Side-chain swaps in a nanobody against a Shimia response regulator

The target is a response regulator from an unclassified Shimia, possibly a single domain of it: MIENLMMIDDSAIEQKIYQKIVTRSEIVSNLHQFFEPERALEFMRTNRDFRADAILLDINMPRMNGFEFLEAATSEFGADFTNATVIMLTTSISERDMEKARSFEVVRAYINKPLKLDHLAMIDDLLTQDTD

The starting nanobody, numbered sequentially like the target: QVQLQESGGGLVQAGGSLRLSCAASGTTSSILLAGWYRQAPGKERELVASILRRGYTEYADSVKGRFTISRDNAKNTVYLQMNSLKPEDTAVYYCAVITGYFLSLDGDPDYWGQGTQVTVSS

Predicted starting complex, target first:
């Protein structure tokens, strides 16, 4: 069971699809969707008690990309952010992007779009490995 | 750091059954995904079935309803029950795992077994 799932992706169409998949999975308690990474940062600033169990993060977004978000959140929140699990969810098949994602300790997986039900089961398994 | 040993292969008549076992040793707590792959002569290696640590399973379309993957975490063993076997199931079957803390869905498994031959006669 994933108690708090955060999704950061600038595509309104994809965010609607994600909401349907999350609902169908029945393994996510609370979904927090942001179309702009800047708004996710502001949410975290104003809700310092909030903890996302997992963050699904797109790479290609206008003004602040997924890697810039990772850098900003790590710098600003430190352990409050790095205790979360980040999953890259992206269309990029670039080895360069995958290796860059791997370089962030907070990033646990790299998933190519589209999001599927079995990806959510995989993420739940990854989260429970950390607690077991 | 993980070693995998397959067993249970052999010769079987069409319509028969076999159960493959894969015993894992070493740093088995690091296993994220375990699976069975097969390679028939002249063909590419293909995923047959996979299982996550909590028991979520996926199957190739060609084996759905006939094969069942399972795991016994206490014994660090993964099983493939193969029922209603067909000559086209003839292949070398490999156990394989993805380990570590970073999972790429496009990545190859980190550790492989030696393979066990399954031959299904018509």
């Amino acid at each position: 069971m994933i108690e708090n799932l955060m999704m950061i992706d600038d595509s309104a169409i994809e965010q609607k699809i994600y909401q349907k998949i999350v609902t169908r999975s029945e393994i996510v308690s609370n979904l927090h969707q942001f179309f702009e990474p800047e708004r996710a940062l502001e949410f975290m600033r104003t809700n310092r008690d909030f903890r996302a169990d997992a963050i699904l993060l797109d790479i290609n977004m206008p003004r602040m990309n997924g890697f810039e978000f990772l850098e900003a959140a790590t710098s600003e929140f430190g352990a409050d952010f790095t205790n979360a699990t980040v999953i890259m969810l992206t269309t990029s098949i670039s080895e360069r992007d995958m290796e860059k994602a791997r370089s962030f300790e907070v990033v646990r997986a790299y998933i190519n779009k589209p999001l599927k039900l079995d990806h959510l089961a995989m993420i739940d398994d990854l989260l429970t490995q950390d607690t077991d | 750091q993980v070693q995998l040993q397959e067993s249970g292969g052999g010769l079987v008549q069409a319509g028969g059954s076999l159960r493959l076992s894969c015993a894992a040793s070493g740093t088995t707590s690091s296993i994220l995904l375990a699976g069975w792959y097969r390679q028939a002569p002249g063909k590419e290696r293909e995923l047959v079935a996979s299982i996550l640590r909590r028991g979520y399973t996926e199957y190739a379309d060609s084996v759905k309803g006939r094969f069942t993957i399972s795991r016994d975490n206490a014994k660090n063993t993964v099983y493939l029950q193969m029922n209603s076997l067909k000559p086209e199931d003839t292949a070398v079957y490999y156990c394989a795992v993805i380990t570590g803390y970073f999972l790429s869905l496009d990545g190859d498994p980190d550790y492989w077994g030696q393979g066990t031959q399954v031959t299904v006669s018509s």

All structures and binding changes here are computed predictions, not experimental observations.

Problem: In the nanobody's CDR2, Leu52 rests against the target's helical Ala121, Met122 and Asp125. What does L52W do?

Solution: The swap is predicted to destabilize the complex. The variant has no reliable pose, so its contacts are unknown, but tryptophan may be too bulky to lie against this helix. The starting design remains the parent, the best design so far.

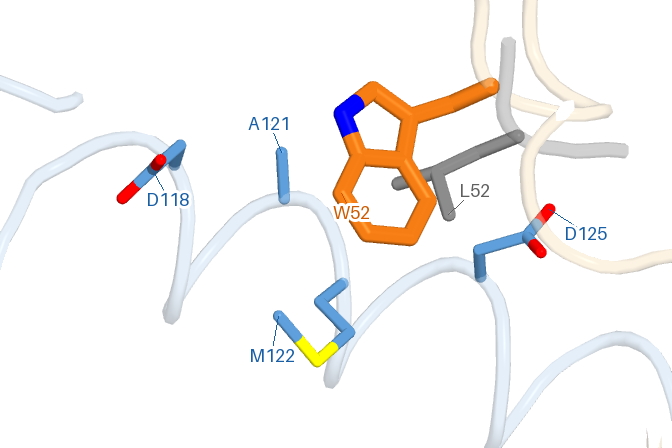
L52W is shown with the old side chain in gray, the new one in orange, and target residues, including Ala121, Met122 and Asp125, in blue. Each close-up shows one of several predicted models, with close polar atoms joined by dashes; the discussion ignores those that don't recur across predictions.

Problem: Phe102 in CDR3 nestles among the target's Met98, Ala101, Arg102, Val107, Ala109 and Tyr110. How does F102Q fare?

Solution: Glutamine is predicted to destabilize the complex, and the model cannot place the variant with confidence. A flexible, polar side chain probably cannot cover this largely nonpolar patch as the ring does.

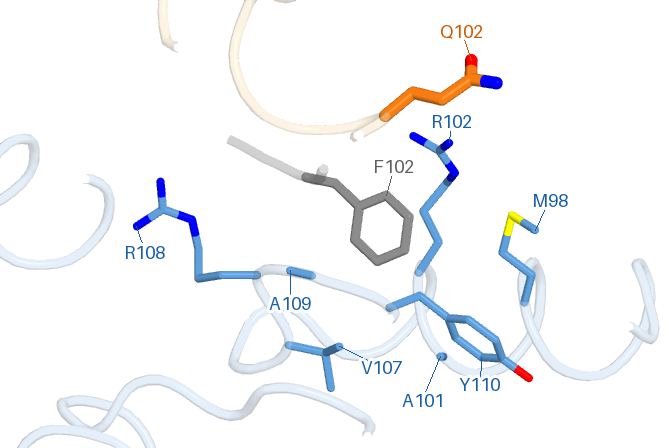
F102Q, laid onto the parent's pose, appears with target Met98, Val107 and Tyr110.

Problem: Leu103 in CDR3 makes backbone hydrogen bonds with the target's Arg108 and Tyr110 and contacts its Ala109 and Met122. What follows from L103W?

Solution: A less stable complex is predicted, with no dependable pose. The large indole may crowd the spot where the loop pairs with the target's strand.

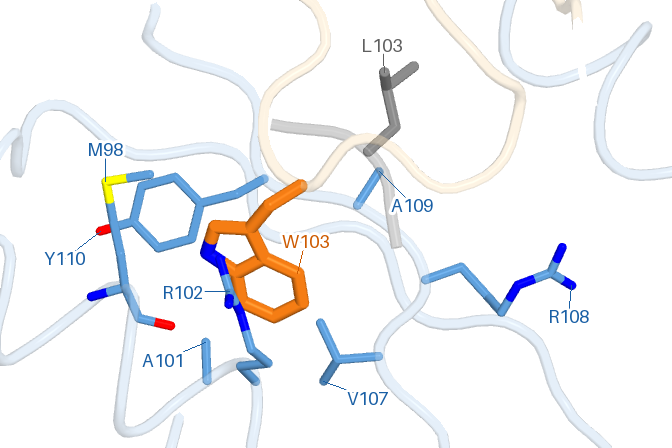
L103W is drawn with target Arg108, Ala109 and Tyr110.

Problem: The parent still has Leu103 against that strand and the target's Met122. What about L103F?

Solution: This swap is also predicted to destabilize the complex, and the pose is again uncertain. Both aromatics fare worse than leucine, which suggests that the site suits a smaller, branched side chain.

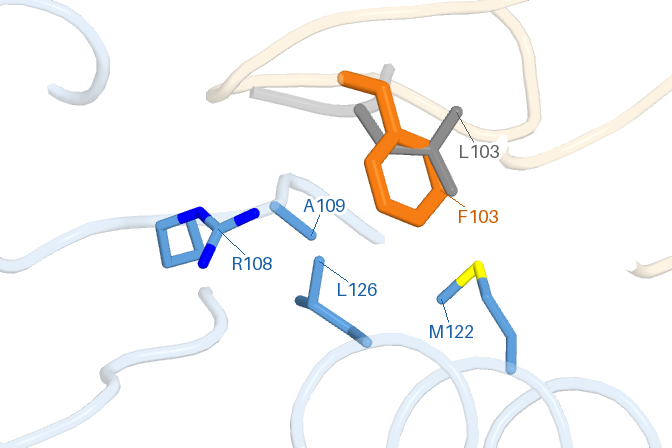
L103F appears beside target Ala109, Met122 and Leu126.

Problem: Tyr101 in CDR3 lies against the target's Arg108 and hydrogen-bonds to it through its own backbone. What is the effect of Y101M?

Solution: Methionine is predicted to destabilize the complex. No trustworthy pose emerges, but an aromatic ring may offer arginine a better surface than a flexible chain does. The parent is unchanged.

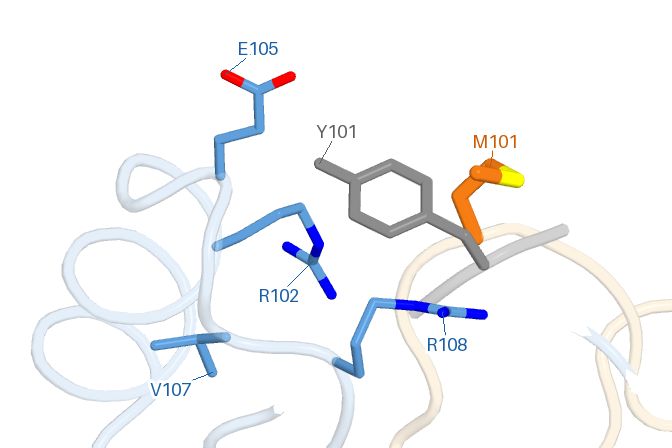
Y101M is shown near target Glu105 and Arg108.

Problem: The nanobody's Glu58, in CDR2, sits close to the target's Asp118, which is also negative. What happens with E58K?

Solution: The swap is predicted to stabilize the complex greatly. Lys58 forms a salt bridge with Asp118, so the likely reason is that attraction replaces repulsion. The nanobody's Tyr56 also gains a hydrogen bond to Asp118, and its Asp106 now packs against the target's His119. This variant becomes the parent.

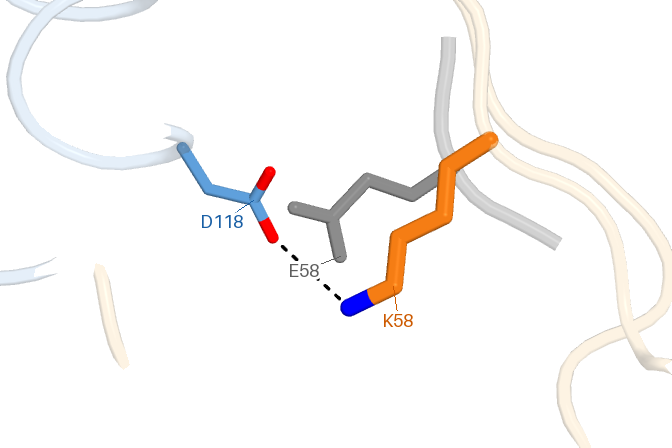
E58K is drawn with target Asp118.

Problem: Asp106 in CDR3 touches the target's His119 and hydrogen-bonds to both that residue and the backbone of target Asn112. How does D106N compare?

Solution: It is predicted to destabilize the complex severely. Asn106 only grazes Asn112, and the nanobody's Arg54 loses its salt bridge to target Asp124. Asparagine has nearly the same shape as aspartate, so the charged carboxylate, a stronger hydrogen-bond acceptor, is probably what matters.

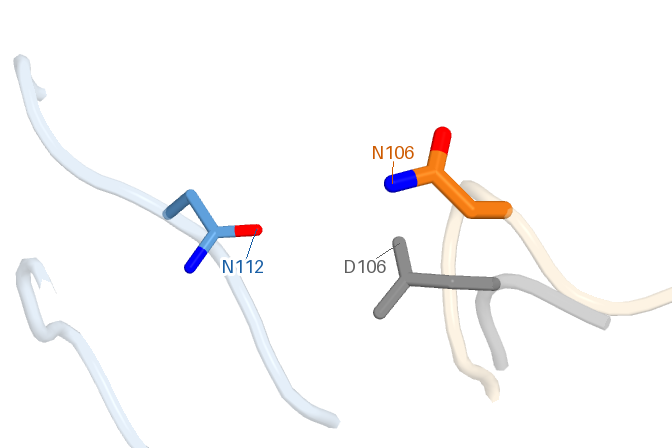
D106N is shown near target Asn112, with the old binder laid onto the new pose.

Problem: Leu105 in CDR3 packs against the target's Ala109, Ile111 and Met122, and its backbone pairs with target Tyr110. What does L105A change?

Solution: The complex is predicted to be destabilized. Ala105 keeps the backbone bond but loses the packing, and the salt bridge from the nanobody's Lys58 to target Asp118 disappears. A methyl group seems too small to fill this hydrophobic site.

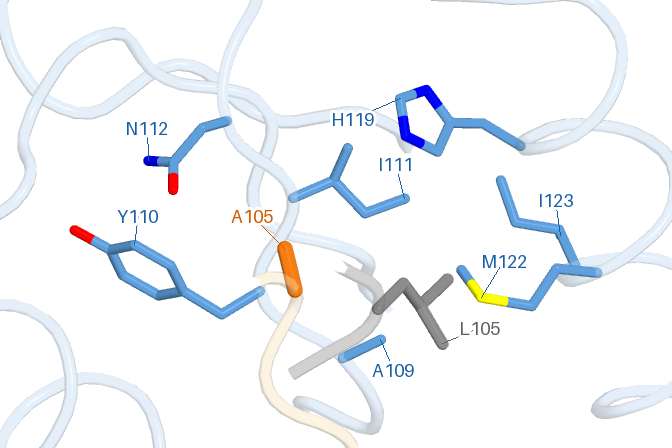
L105A appears with target Ala109, Ile111 and Met122.

Problem: With Leu105 still against the target's Ala109, Ile111 and Met122, what does L105F do?

Solution: Phenylalanine is predicted to destabilize the complex too. It keeps leucine's contacts and reaches the target's His119, but the nanobody's Asp106 stops packing on that histidine. The ring may intrude on its neighbor. With alanine apparently too small and phenylalanine too large, leucine stays.

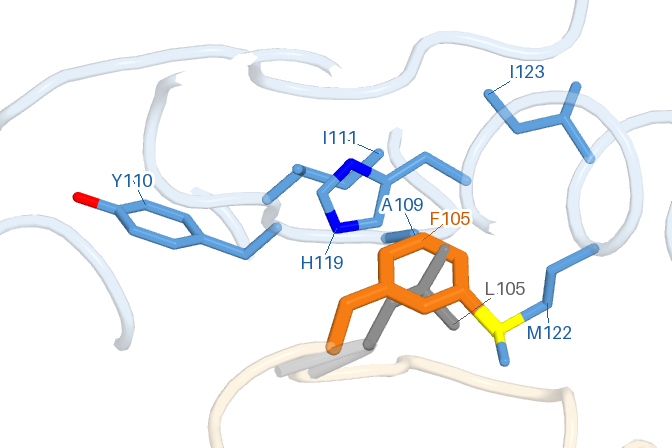
L105F is drawn with target Ile111, His119 and Met122.

Problem: Ser30 in CDR1 makes only a glancing contact with the target's Gln129. What comes of S30R?

Solution: Arginine is predicted to stabilize the complex. Its only notable new neighbor is the target's Arg108, a like charge, so the contacts do not explain the gain. The variant, now S30R/E58K, becomes the parent.

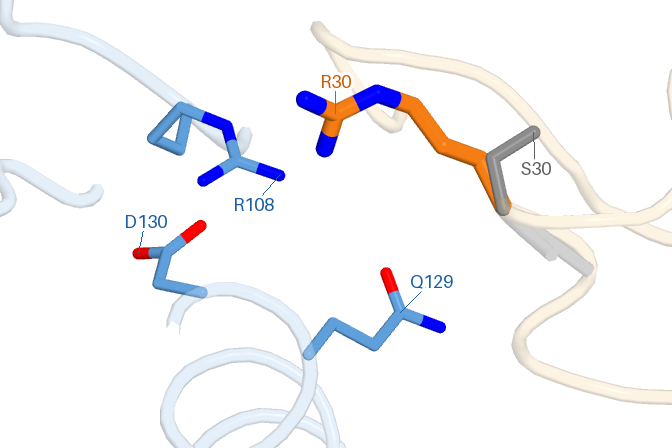
S30R is shown with target Arg108, Gln129 and Asp130.

Problem: Leu32 in CDR1 leans on the target's Asp125 and Leu126. How does L32Y turn out?

Solution: The prediction is that it destabilizes the complex. Tyr32 keeps both contacts, touches target Met122 and hydrogen-bonds to its backbone. However, the nanobody's Leu52, Leu103 and Asp106 lose packing on the target's Ala121, Leu126 and His119, respectively. The larger ring may win its own contacts by displacing those of others.

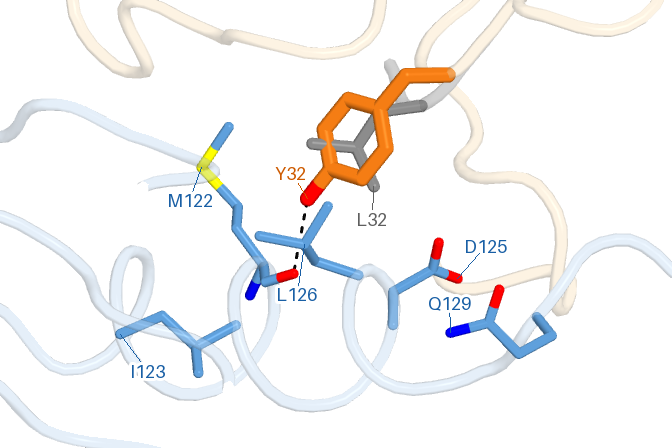
L32Y appears beside target Met122, Asp125 and Leu126.

Problem: The nanobody's Phe102 still occupies the patch framed by target Met98, Val107 and Tyr110. What is the result of F102L?

Solution: A large destabilization is predicted, and the variant finds no convincing pose. Leucine is hydrophobic, so that property alone appears insufficient; the size and flat shape of the ring probably count.

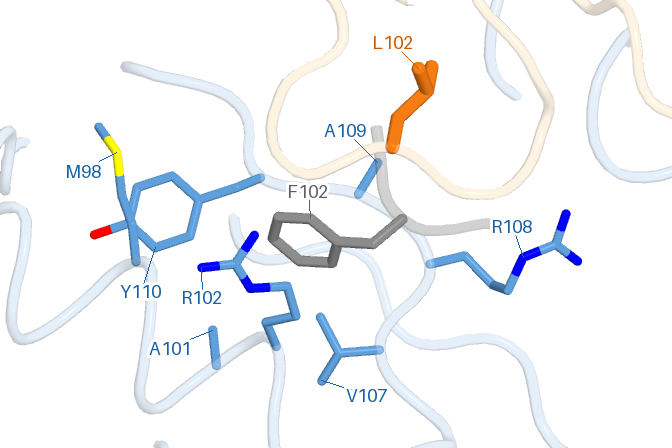
F102L is drawn with target Met98, Val107 and Tyr110.

Problem: Phe102 also reaches the target's Ala101, Arg102 and Ala109 in that patch. How does the nanobody fare with F102I?

Solution: Isoleucine is predicted to destabilize the complex sharply. It leaves the patch and merely brushes target Arg108. The nanobody's Leu103 moves against target Arg102 and Val107, while its Leu52 and Arg53 lose contacts with target Asp125. Together with glutamine and leucine, this suggests that the aromatic ring anchors the pose.

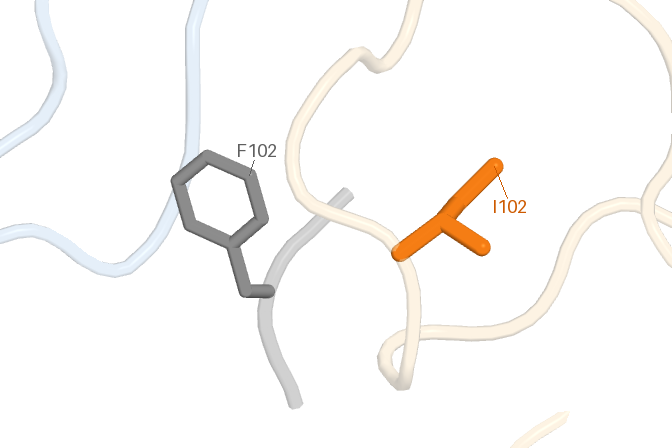
F102I is shown with the old binder laid onto the new pose and no target residue close enough to draw.

Problem: The nanobody's Asp108, in CDR3, has no lasting contact with the target. What does D108E do?

Solution: The swap is predicted to leave the stability of the complex about the same. Glu108 makes no consistent contact either, although the nanobody's Leu32 picks up target Met122. Lengthening an acid outside the interface probably changes little, and the parent is kept.

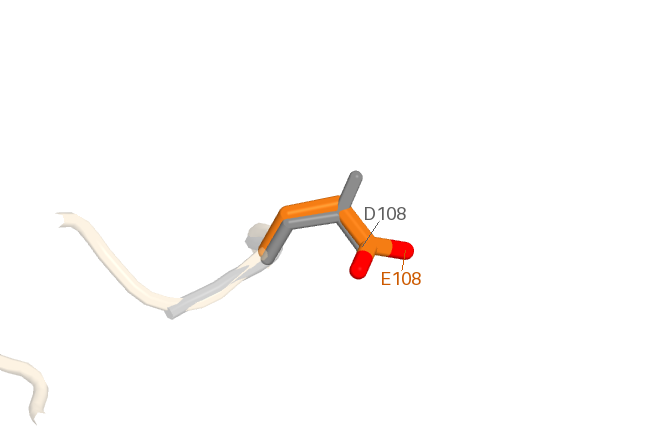
D108E is shown with no target residue near enough to draw.

Problem: In the parent that carries Arg30, the nanobody's Asp106 still bonds to the target's His119 and Asn112 backbone. What does D106N do in this background?

Solution: Once again it is predicted to destabilize the complex greatly. Asn106 holds no stable contact. The nanobody's Gly55 and Tyr56 gain hydrogen bonds, but its Leu32 and Leu52 lose packing on target Asp125 and Ala121. The pose appears to shift without the carboxylate.

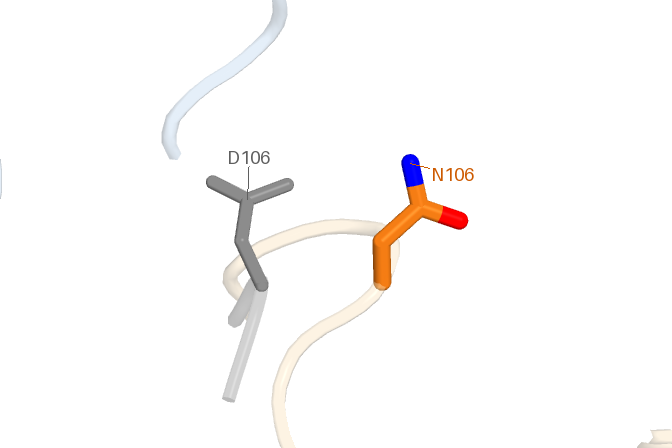
D106N is shown with the old binder laid onto the new pose and no target residue within drawing range.

Problem: What happens when the nanobody's Asp106, bonded to target Asn112 and His119, undergoes the swap D106Y?

Solution: The complex is predicted to be strongly destabilized. Tyr106 packs against the target's Ile93, Met98, Tyr110 and Asn112, but both hydrogen bonds are gone, and the nanobody's Leu32 and Leu52 again lose contacts. New packing does not seem to make up for the missing carboxylate.

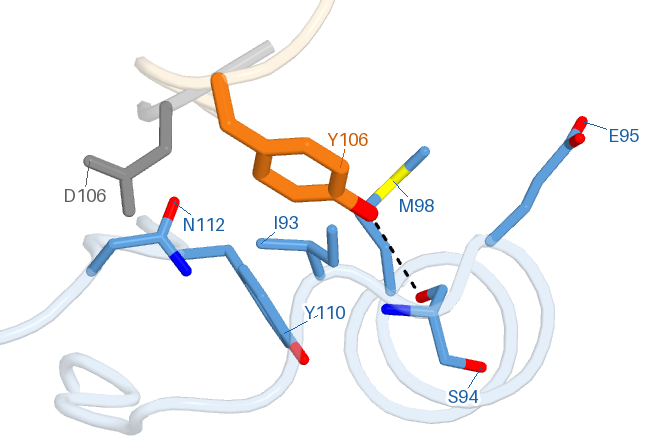
D106Y appears with target Ile93, Met98, Tyr110 and Asn112, the old binder laid onto the new pose.

The best design overall is S30R/E58K, predicted to form a far more stable complex than the starting nanobody, with moderate confidence in the modelled interface: QVQLQESGGGLVQAGGSLRLSCAASGTTSRILLAGWYRQAPGKERELVASILRRGYTKYADSVKGRFTISRDNAKNTVYLQMNSLKPEDTAVYYCAVITGYFLSLDGDPDYWGQGTQVTVSS

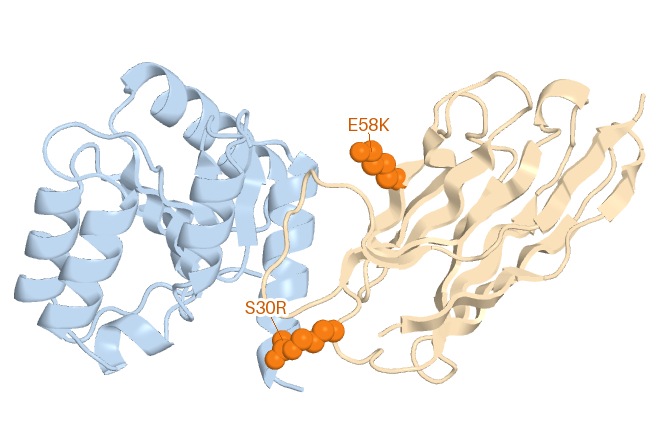
The whole final complex has the target in pale blue, the nanobody in pale orange and the S30R/E58K side chains as orange spheres.

The predictions favor a binder whose CDR3 pairs backbone to backbone with the target at Arg108 and Tyr110. On the nanobody, they favor aromatic rings at 101 and 102, facing target Arg108 and the patch around target Met98, and aspartate at 106 for target Asn112 and His119. Leucine is preferred at nanobody positions 32, 52, 103 and 105, where every larger aromatic tried is predicted to weaken binding.

The target's acidic helix appears to suit positive charge, with the nanobody's Lys58 meeting Asp118 and its Arg54, never swapped, meeting Asp124. Arginine at nanobody position 30 is also favored, for unclear reasons. The predictions argue against an acid facing target Asp118 and, in the nanobody, against shrinking Leu105, removing either CDR3 ring at 101 and 102, or neutralizing Asp106.